Mutations in a nanobody against a coilin N-terminal domain-containing protein

Target, a coilin N-terminal domain-containing protein from commelinids: MAAPMRVRVEFEDHRGLLTKSQRKDGLRRCWILLGPHLATIADLAAHLARSFALHRSCPRGIRLYMDEFVLPPFESTSIFRDKDIIRYTLF

Starting nanobody, numbered sequentially: QVQLVESGGGLVQPGGSLRLSCAASRSLSDFTIMGWYRQAPGKERESVASHYRRGGSYYADSVKGRFTISRDNAKNTVYLQMNSLKPEDTAVYYCTTFDMFTLGFSWGQGTQVTVSS

This is the structural model for those sequences.
Amino acid sequence: MAAPMRVRVEFEDHRGLLTKSQRKDGLRRCWILLGPHLATIADLAAHLARSFALHRSCPRGIRLYMDEFVLPPFESTSIFRDKDIIRYTLF
Amino acid sequence: QVQLVESGGGLVQPGGSLRLSCAASRSLSDFTIMGWYRQAPGKERESVASHYRRGGSYYADSVKGRFTISRDNAKNTVYLQMNSLKPEDTAVYYCTTFDMFTLGFSWGQGTQVTVSS
Repeated sequence: MAAPMRVRVEFEDHRGLLTKSQRKDGLRRCWILLGPHLATIADLAAHLARSFALHRSCPRGIRLYMDEFVLPPFESTSIFRDKDIIRYTLF
Repeated sequence: QVQLVESGGGLVQPGGSLRLSCAASRSLSDFTIMGWYRQAPGKERESVASHYRRGGSYYADSVKGRFTISRDNAKNTVYLQMNSLKPEDTAVYYCTTFDMFTLGFSWGQGTQVTVSS
């Protein structure tokens, strides 16, 4: 059985979609515990959207990356290793 | 692409009830989040109710116990049952979804709810 995995998420706000208060709350970089309910990239994306109220700014969507590579929605979060850095952006 | 069409808004007296509907052009199983937001004049858009595919339903404190989100998968429709309506519930109500395949957000055009004597 694998230990609970922690990942670091970094928001790249290229379009300036975060509000001023969201930026002050440190939402640009944070730790996320990958619990069993976060089985796919789509689940992780939904968690980020809820946790940070990302839809409040009416974005078209969210895209997740590890390094320079897109994380497709159907992919399993078991692809991650502990402390991996996941970048995301709103478009 | 998904098209979301809200209906069921209208004028109602305080204490009354309305049921909002949001018909989606695709299967509801495609969405990780289905929800309702509202915006009153001069106010920020606020979450009212959300249903998560791998979680429960969540409600704003101001509507807990009065509003219930539900769905009918056969009709690709999400509902918001609004009971014990108050004047402060007056707003345009928007249906929203989050697509599990594209990670895209979609919004309806909104339906007006007015609670007034």

None of these binders was made or assayed, so every structure and outcome is a computed prediction.

1. What does M100A in CDR3 do to the starting nanobody? Prediction: The mutant is expected to be a stronger binder and becomes the reference. Methionine and alanine both only graze the target's Ala42 and Pro73. Elsewhere, binder Ile33 gains contact with target Arg50, and binder Tyr52 with target His37, so the benefit may be indirect.

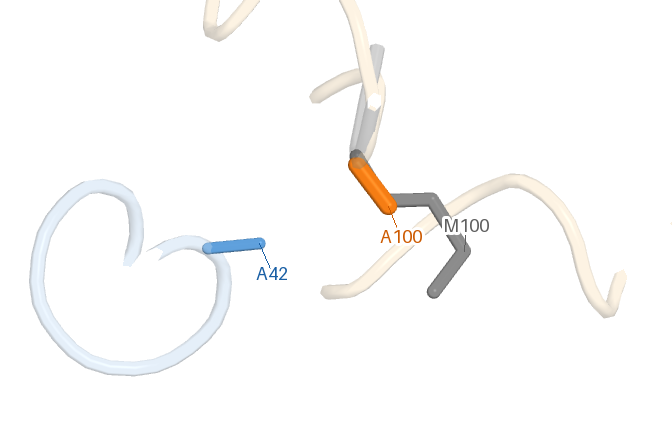
M100A beside target Ala42, with the old side chain gray, the new one orange and the target blue. Here and below, any dashes link polar atoms that lie close in one sampled model; some don't hold up in repeat predictions, and the text doesn't count them.

2. How does S50N in CDR2 fare? Prediction: It comes out behind, and the serine stays. Binder Ser50 hardly reaches the target's Arg50, whereas asparagine rests against it. The added contact does not explain the setback.

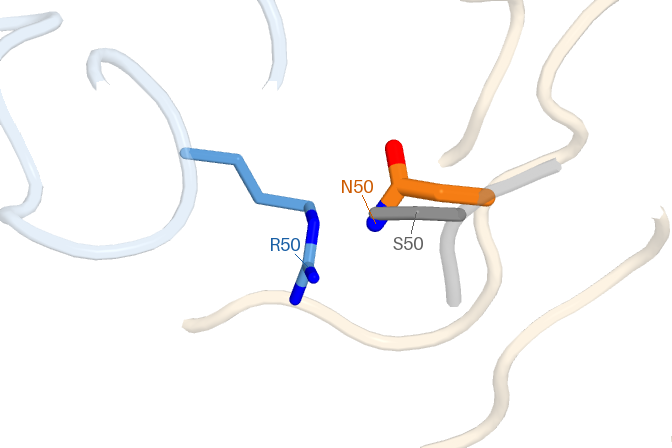
S50N beside target Arg50.

3. What follows from Y58E/F98V? Prediction: The mutant falls far behind, with no reliable placement on the target. In the reference, CDR2's Tyr58 brushes target Arg50, while CDR3's Phe98 covers the target's helical Ala45, Ala46 and Ala49. Valine may be too short to cover that patch, but neither mutation is tested alone.

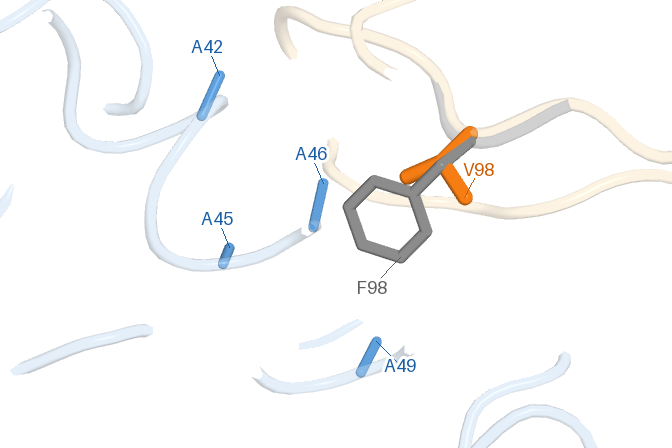
F98V overlaid on the reference pose, near target Ala45, Ala46 and Ala49.

4. What is the effect of F105W in CDR3? Prediction: It comes out about level and is not kept. Tryptophan retains phenylalanine's contacts with target Ala49 and His55, adds Leu54 and Ser57, and hydrogen-bonds to the Leu54 backbone. Binder Arg54 also settles against target Asp43, but the contacts gained with M100A disappear, perhaps cancelling the additions.

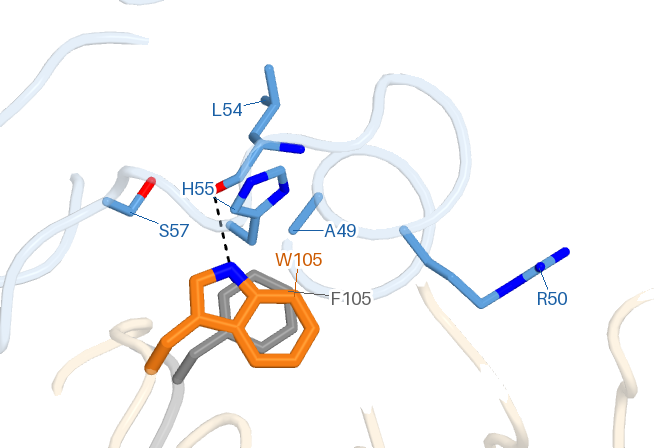
F105W among target Ala49, Leu54, His55 and Ser57.

5. Where does R54K/Y58F/F101L/F105M land? Prediction: A much weaker binder is expected, with an uncertain binding position. The reference's Arg54 forms a salt bridge with target Asp43, and its Phe105 lies against target Ala49 and His55. Binder Tyr58 and Phe101 make only glancing contact, so R54K and F105M are likelier culprits, though neither is isolated.

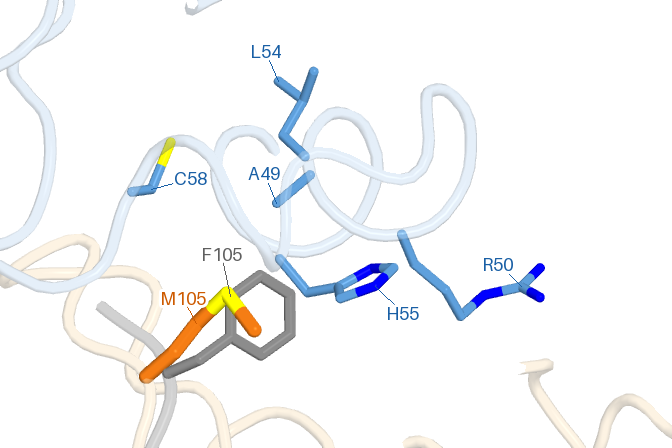
F105M overlaid on the reference pose, near target Ala49 and His55.

6. What happens with L103R in CDR3? Prediction: It comes out far behind and cannot be placed with confidence. Binder Leu103 nestles among target Ala42, Ala45, Ile62 and Pro73, sharing a backbone-to-backbone hydrogen bond with Ile62. That nonpolar pocket probably cannot accommodate a long, charged side chain.

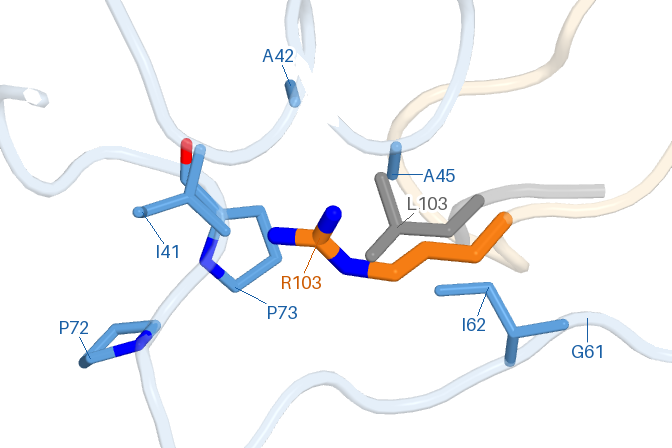
L103R overlaid on the reference pose, among target Ala42, Ala45, Ile62 and Pro73.

7. How does G56P in CDR2 compare? Prediction: The mutant comes out ahead and is the new reference. Glycine has no lasting target contact, whereas proline leans on target His37, as binder Arg54 now does too. Proline's ring may both supply a contact surface and stiffen the loop.

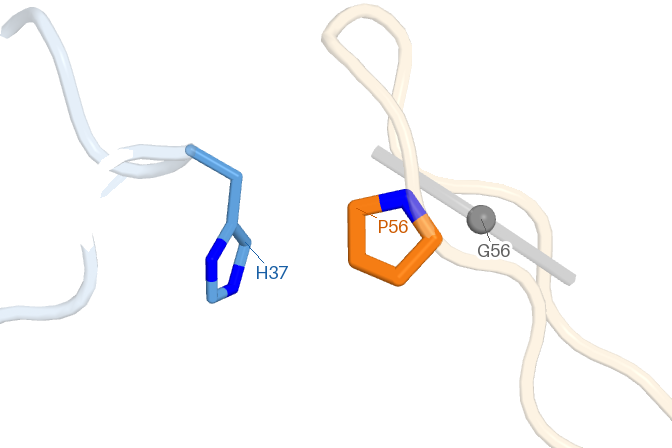
G56P beside target His37.

8. What does I33N/S50M/L103T/F105P do? Prediction: It is expected to be a far weaker binder, and no dependable complex emerges. The mutations replace three hydrophobic contacts: binder Ile33 on target Ala46 and Arg50, Leu103 in its pocket, and Phe105 on target Ala49 and His55. Methionine also adds bulk near target Arg50. Lost nonpolar packing is a plausible cause, but the blame cannot be divided.

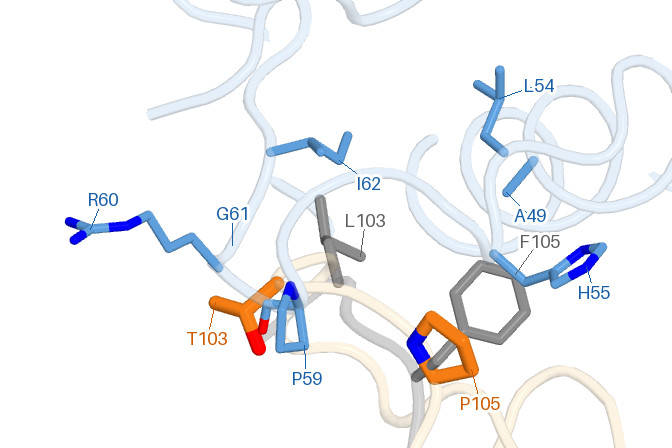
L103T/F105P overlaid on the reference pose, near target Ala49, His55 and Ile62.

9. How does F98Y in CDR3 fare? Prediction: It finishes far behind, so phenylalanine stays. Both rings cover target Ala45, Ala46 and Ala49, and the contacts alone do not explain the drop. Burying tyrosine's hydroxyl against a nonpolar surface may be costly.

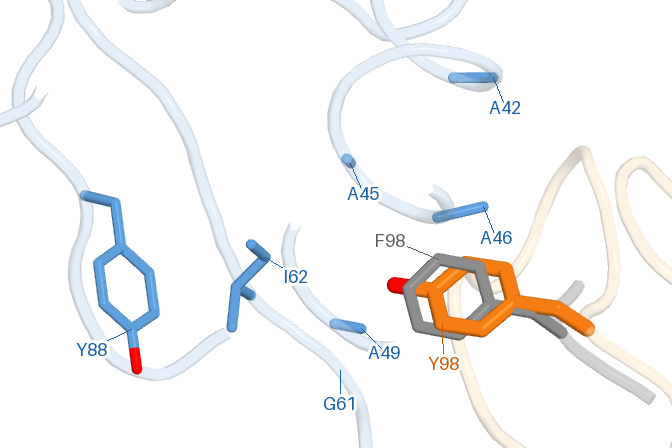
F98Y near target Ala45, Ala46, Ala49 and Ile62.

10. What comes of Y52L/Y58E/F101E/G104A? Prediction: A stronger binder is expected, and all four mutations enter the reference. In CDR2, Leu52 gives up tyrosine's hydrogen bonds to target His47 and Arg50 and its contacts with His37 and Leu38, fitting against Ala46, His47 and Arg50. Binder Glu58 adds a salt bridge to target Arg50, which also gains hydrogen bonds from binder Ser50 and Pro56. CDR3 positions 101 and 104 remain peripheral, while binder Thr32, Ile33 and Arg54 lose some packing. The polar network around target Arg50 may drive the gain. Since Glu58 is tolerated here, F98V looks the likelier problem in mutant 3.

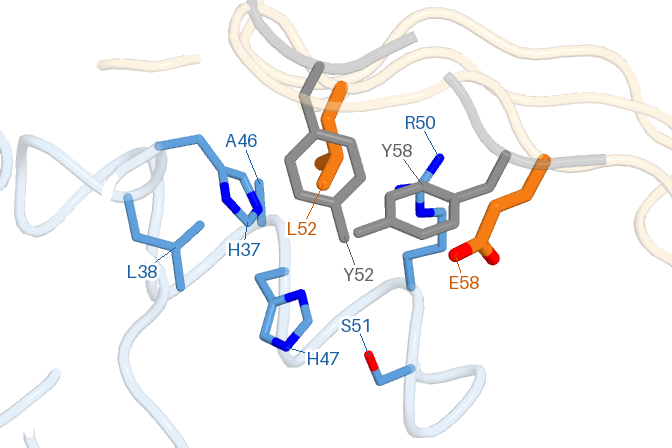
Y52L/Y58E near target His37, Ala46, His47 and Arg50.

11. Where does R53E/E101S land? Prediction: It comes out behind the reference. CDR2's Arg53 forms a salt bridge with target Asp43, whereas glutamate finds no stable partner and may be repelled. Binder position 101 skims target Pro73 either way, making the charge reversal the more probable cause.

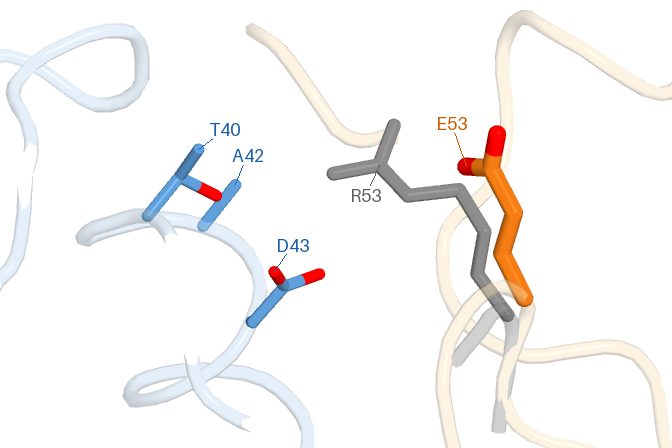
R53E near target Thr40, Ala42 and Asp43.

12. What is the effect of T32A/I33L in CDR1? Prediction: The pair comes out ahead and is carried forward. Binder Thr32 rests on target Ala42, which alanine only brushes, and position 33 shifts its contact from target Ala46 to Arg50. Binder Arg54 also gains contact with target Ala39. Leucine may suit the hydrocarbon stretch of target Arg50, though either mutation could be responsible.

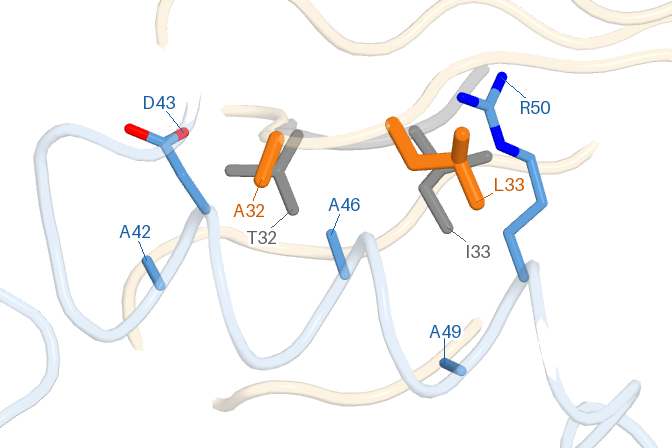
T32A/I33L near target Ala42, Ala46 and Arg50.

13. How does G55T in CDR2 compare? Prediction: Expected binding is essentially unchanged, and glycine stays. Threonine makes fuller contact with target His37, but binder Ser50 loses its backbone hydrogen bond to target Arg50. Binder Leu52 and Arg54 also ease away from target Arg50 and Ala39, respectively, suggesting an even trade.

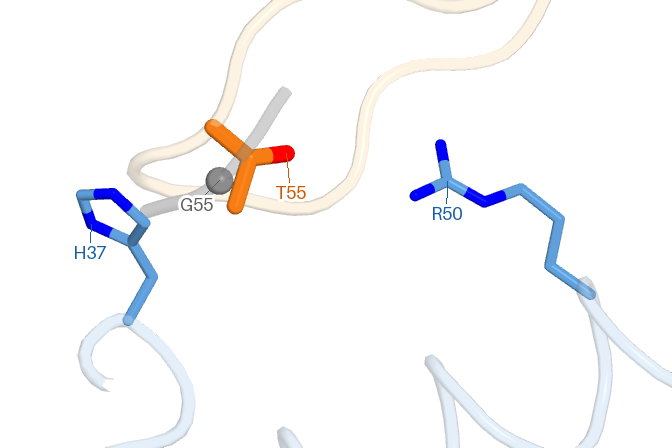
G55T near target His37 and Arg50.

14. What happens with E58I in CDR2? Prediction: The mutant is expected to be a weaker binder and is set aside. Isoleucine still lies against target Arg50 but cannot form glutamate's salt bridge. This single mutation suggests that the charge matters beyond the packing.

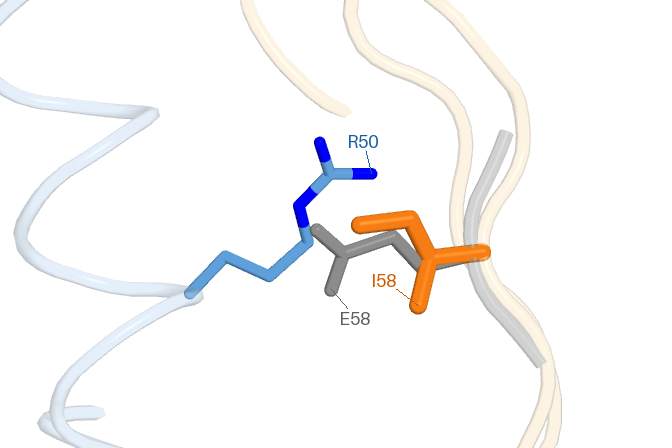
E58I beside target Arg50.

15. What does E58Y/A100M do? Prediction: Restoring these starting residues puts the mutant behind. Binder Tyr58 meets target Arg50 without a salt bridge, while Met100 presses more closely on target Ala42. Binder Arg53, Arg54 and Pro56 lose polar links to target Thr40, Asp43 and Arg50, respectively. Mutants 1 and 14 suggest that both mutations could contribute.

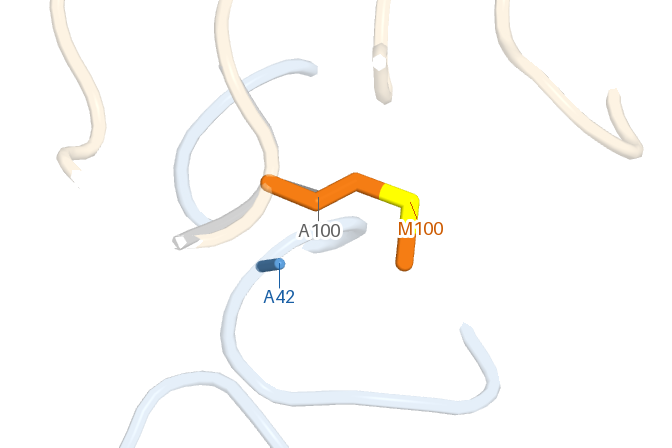
A100M beside target Ala42.

16. How does S50G/A104V fare? Prediction: A weaker binder is expected, so the reference stands. Glycine loses serine's hydrogen bonds to target Arg50, and binder Pro56 loses its own. Binder Val104, like alanine, only skims target Arg60 and Gly61. The thinner network around Arg50 probably outweighs a new contact between binder Phe98 and target Ile62, although the mutations are not separated.

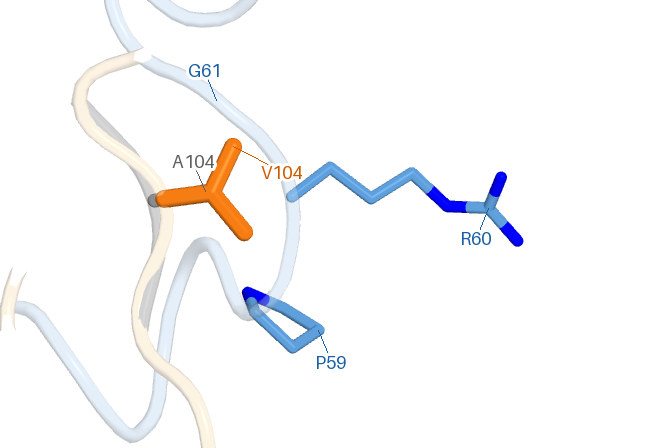
A104V near target Pro59, Arg60 and Gly61.

The best design overall is mutant 12, which carries T32A/I33L/Y52L/G56P/Y58E/M100A/F101E/G104A. It comes out far ahead of the start in the prediction, with a confidently modelled interface.

Final nanobody: QVQLVESGGGLVQPGGSLRLSCAASRSLSDFALMGWYRQAPGKERESVASHLRRGPSEYADSVKGRFTISRDNAKNTVYLQMNSLKPEDTAVYYCTTFDAETLAFSWGQGTQVTVSS

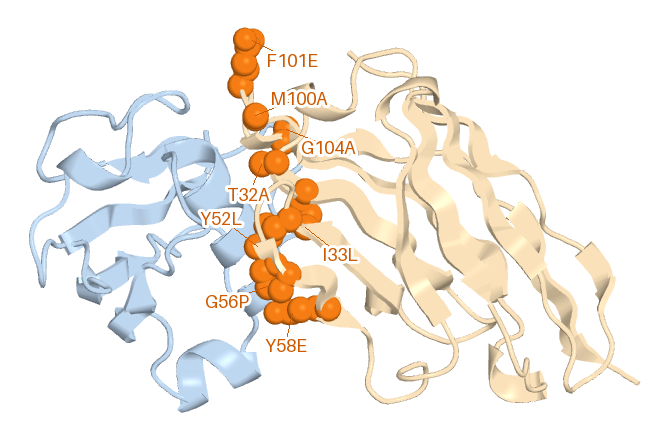
The final complex, with the target pale blue, the binder pale orange and side chains that differ from the start as orange spheres.

Against this target, the predictions favor a hydrophobic CDR3 core: Phe98 over the target's helical alanines, Leu103 in the pocket by target Ile62, and an aromatic residue at 105 beside target His55. Framework Tyr37 and Trp107 also meet that histidine, and framework Glu44 pairs with target Arg56, though none of the three is varied.

Around this core, they favor complementary charges, with binder Arg53 and Arg54 facing target Asp43 and binder Glu58 facing target Arg50. That arginine is further surrounded by the binder's small, hydrogen-bonding Ser50 and nonpolar Leu33 and Leu52. Proline is preferred at binder position 56, against target His37, and alanine at 100.

The predictions argue against arginine at binder position 103, tyrosine at 98, asparagine at 50, losing the acid at 58 and, probably, placing one at 53. Extra contact alone does not reliably improve predicted binding.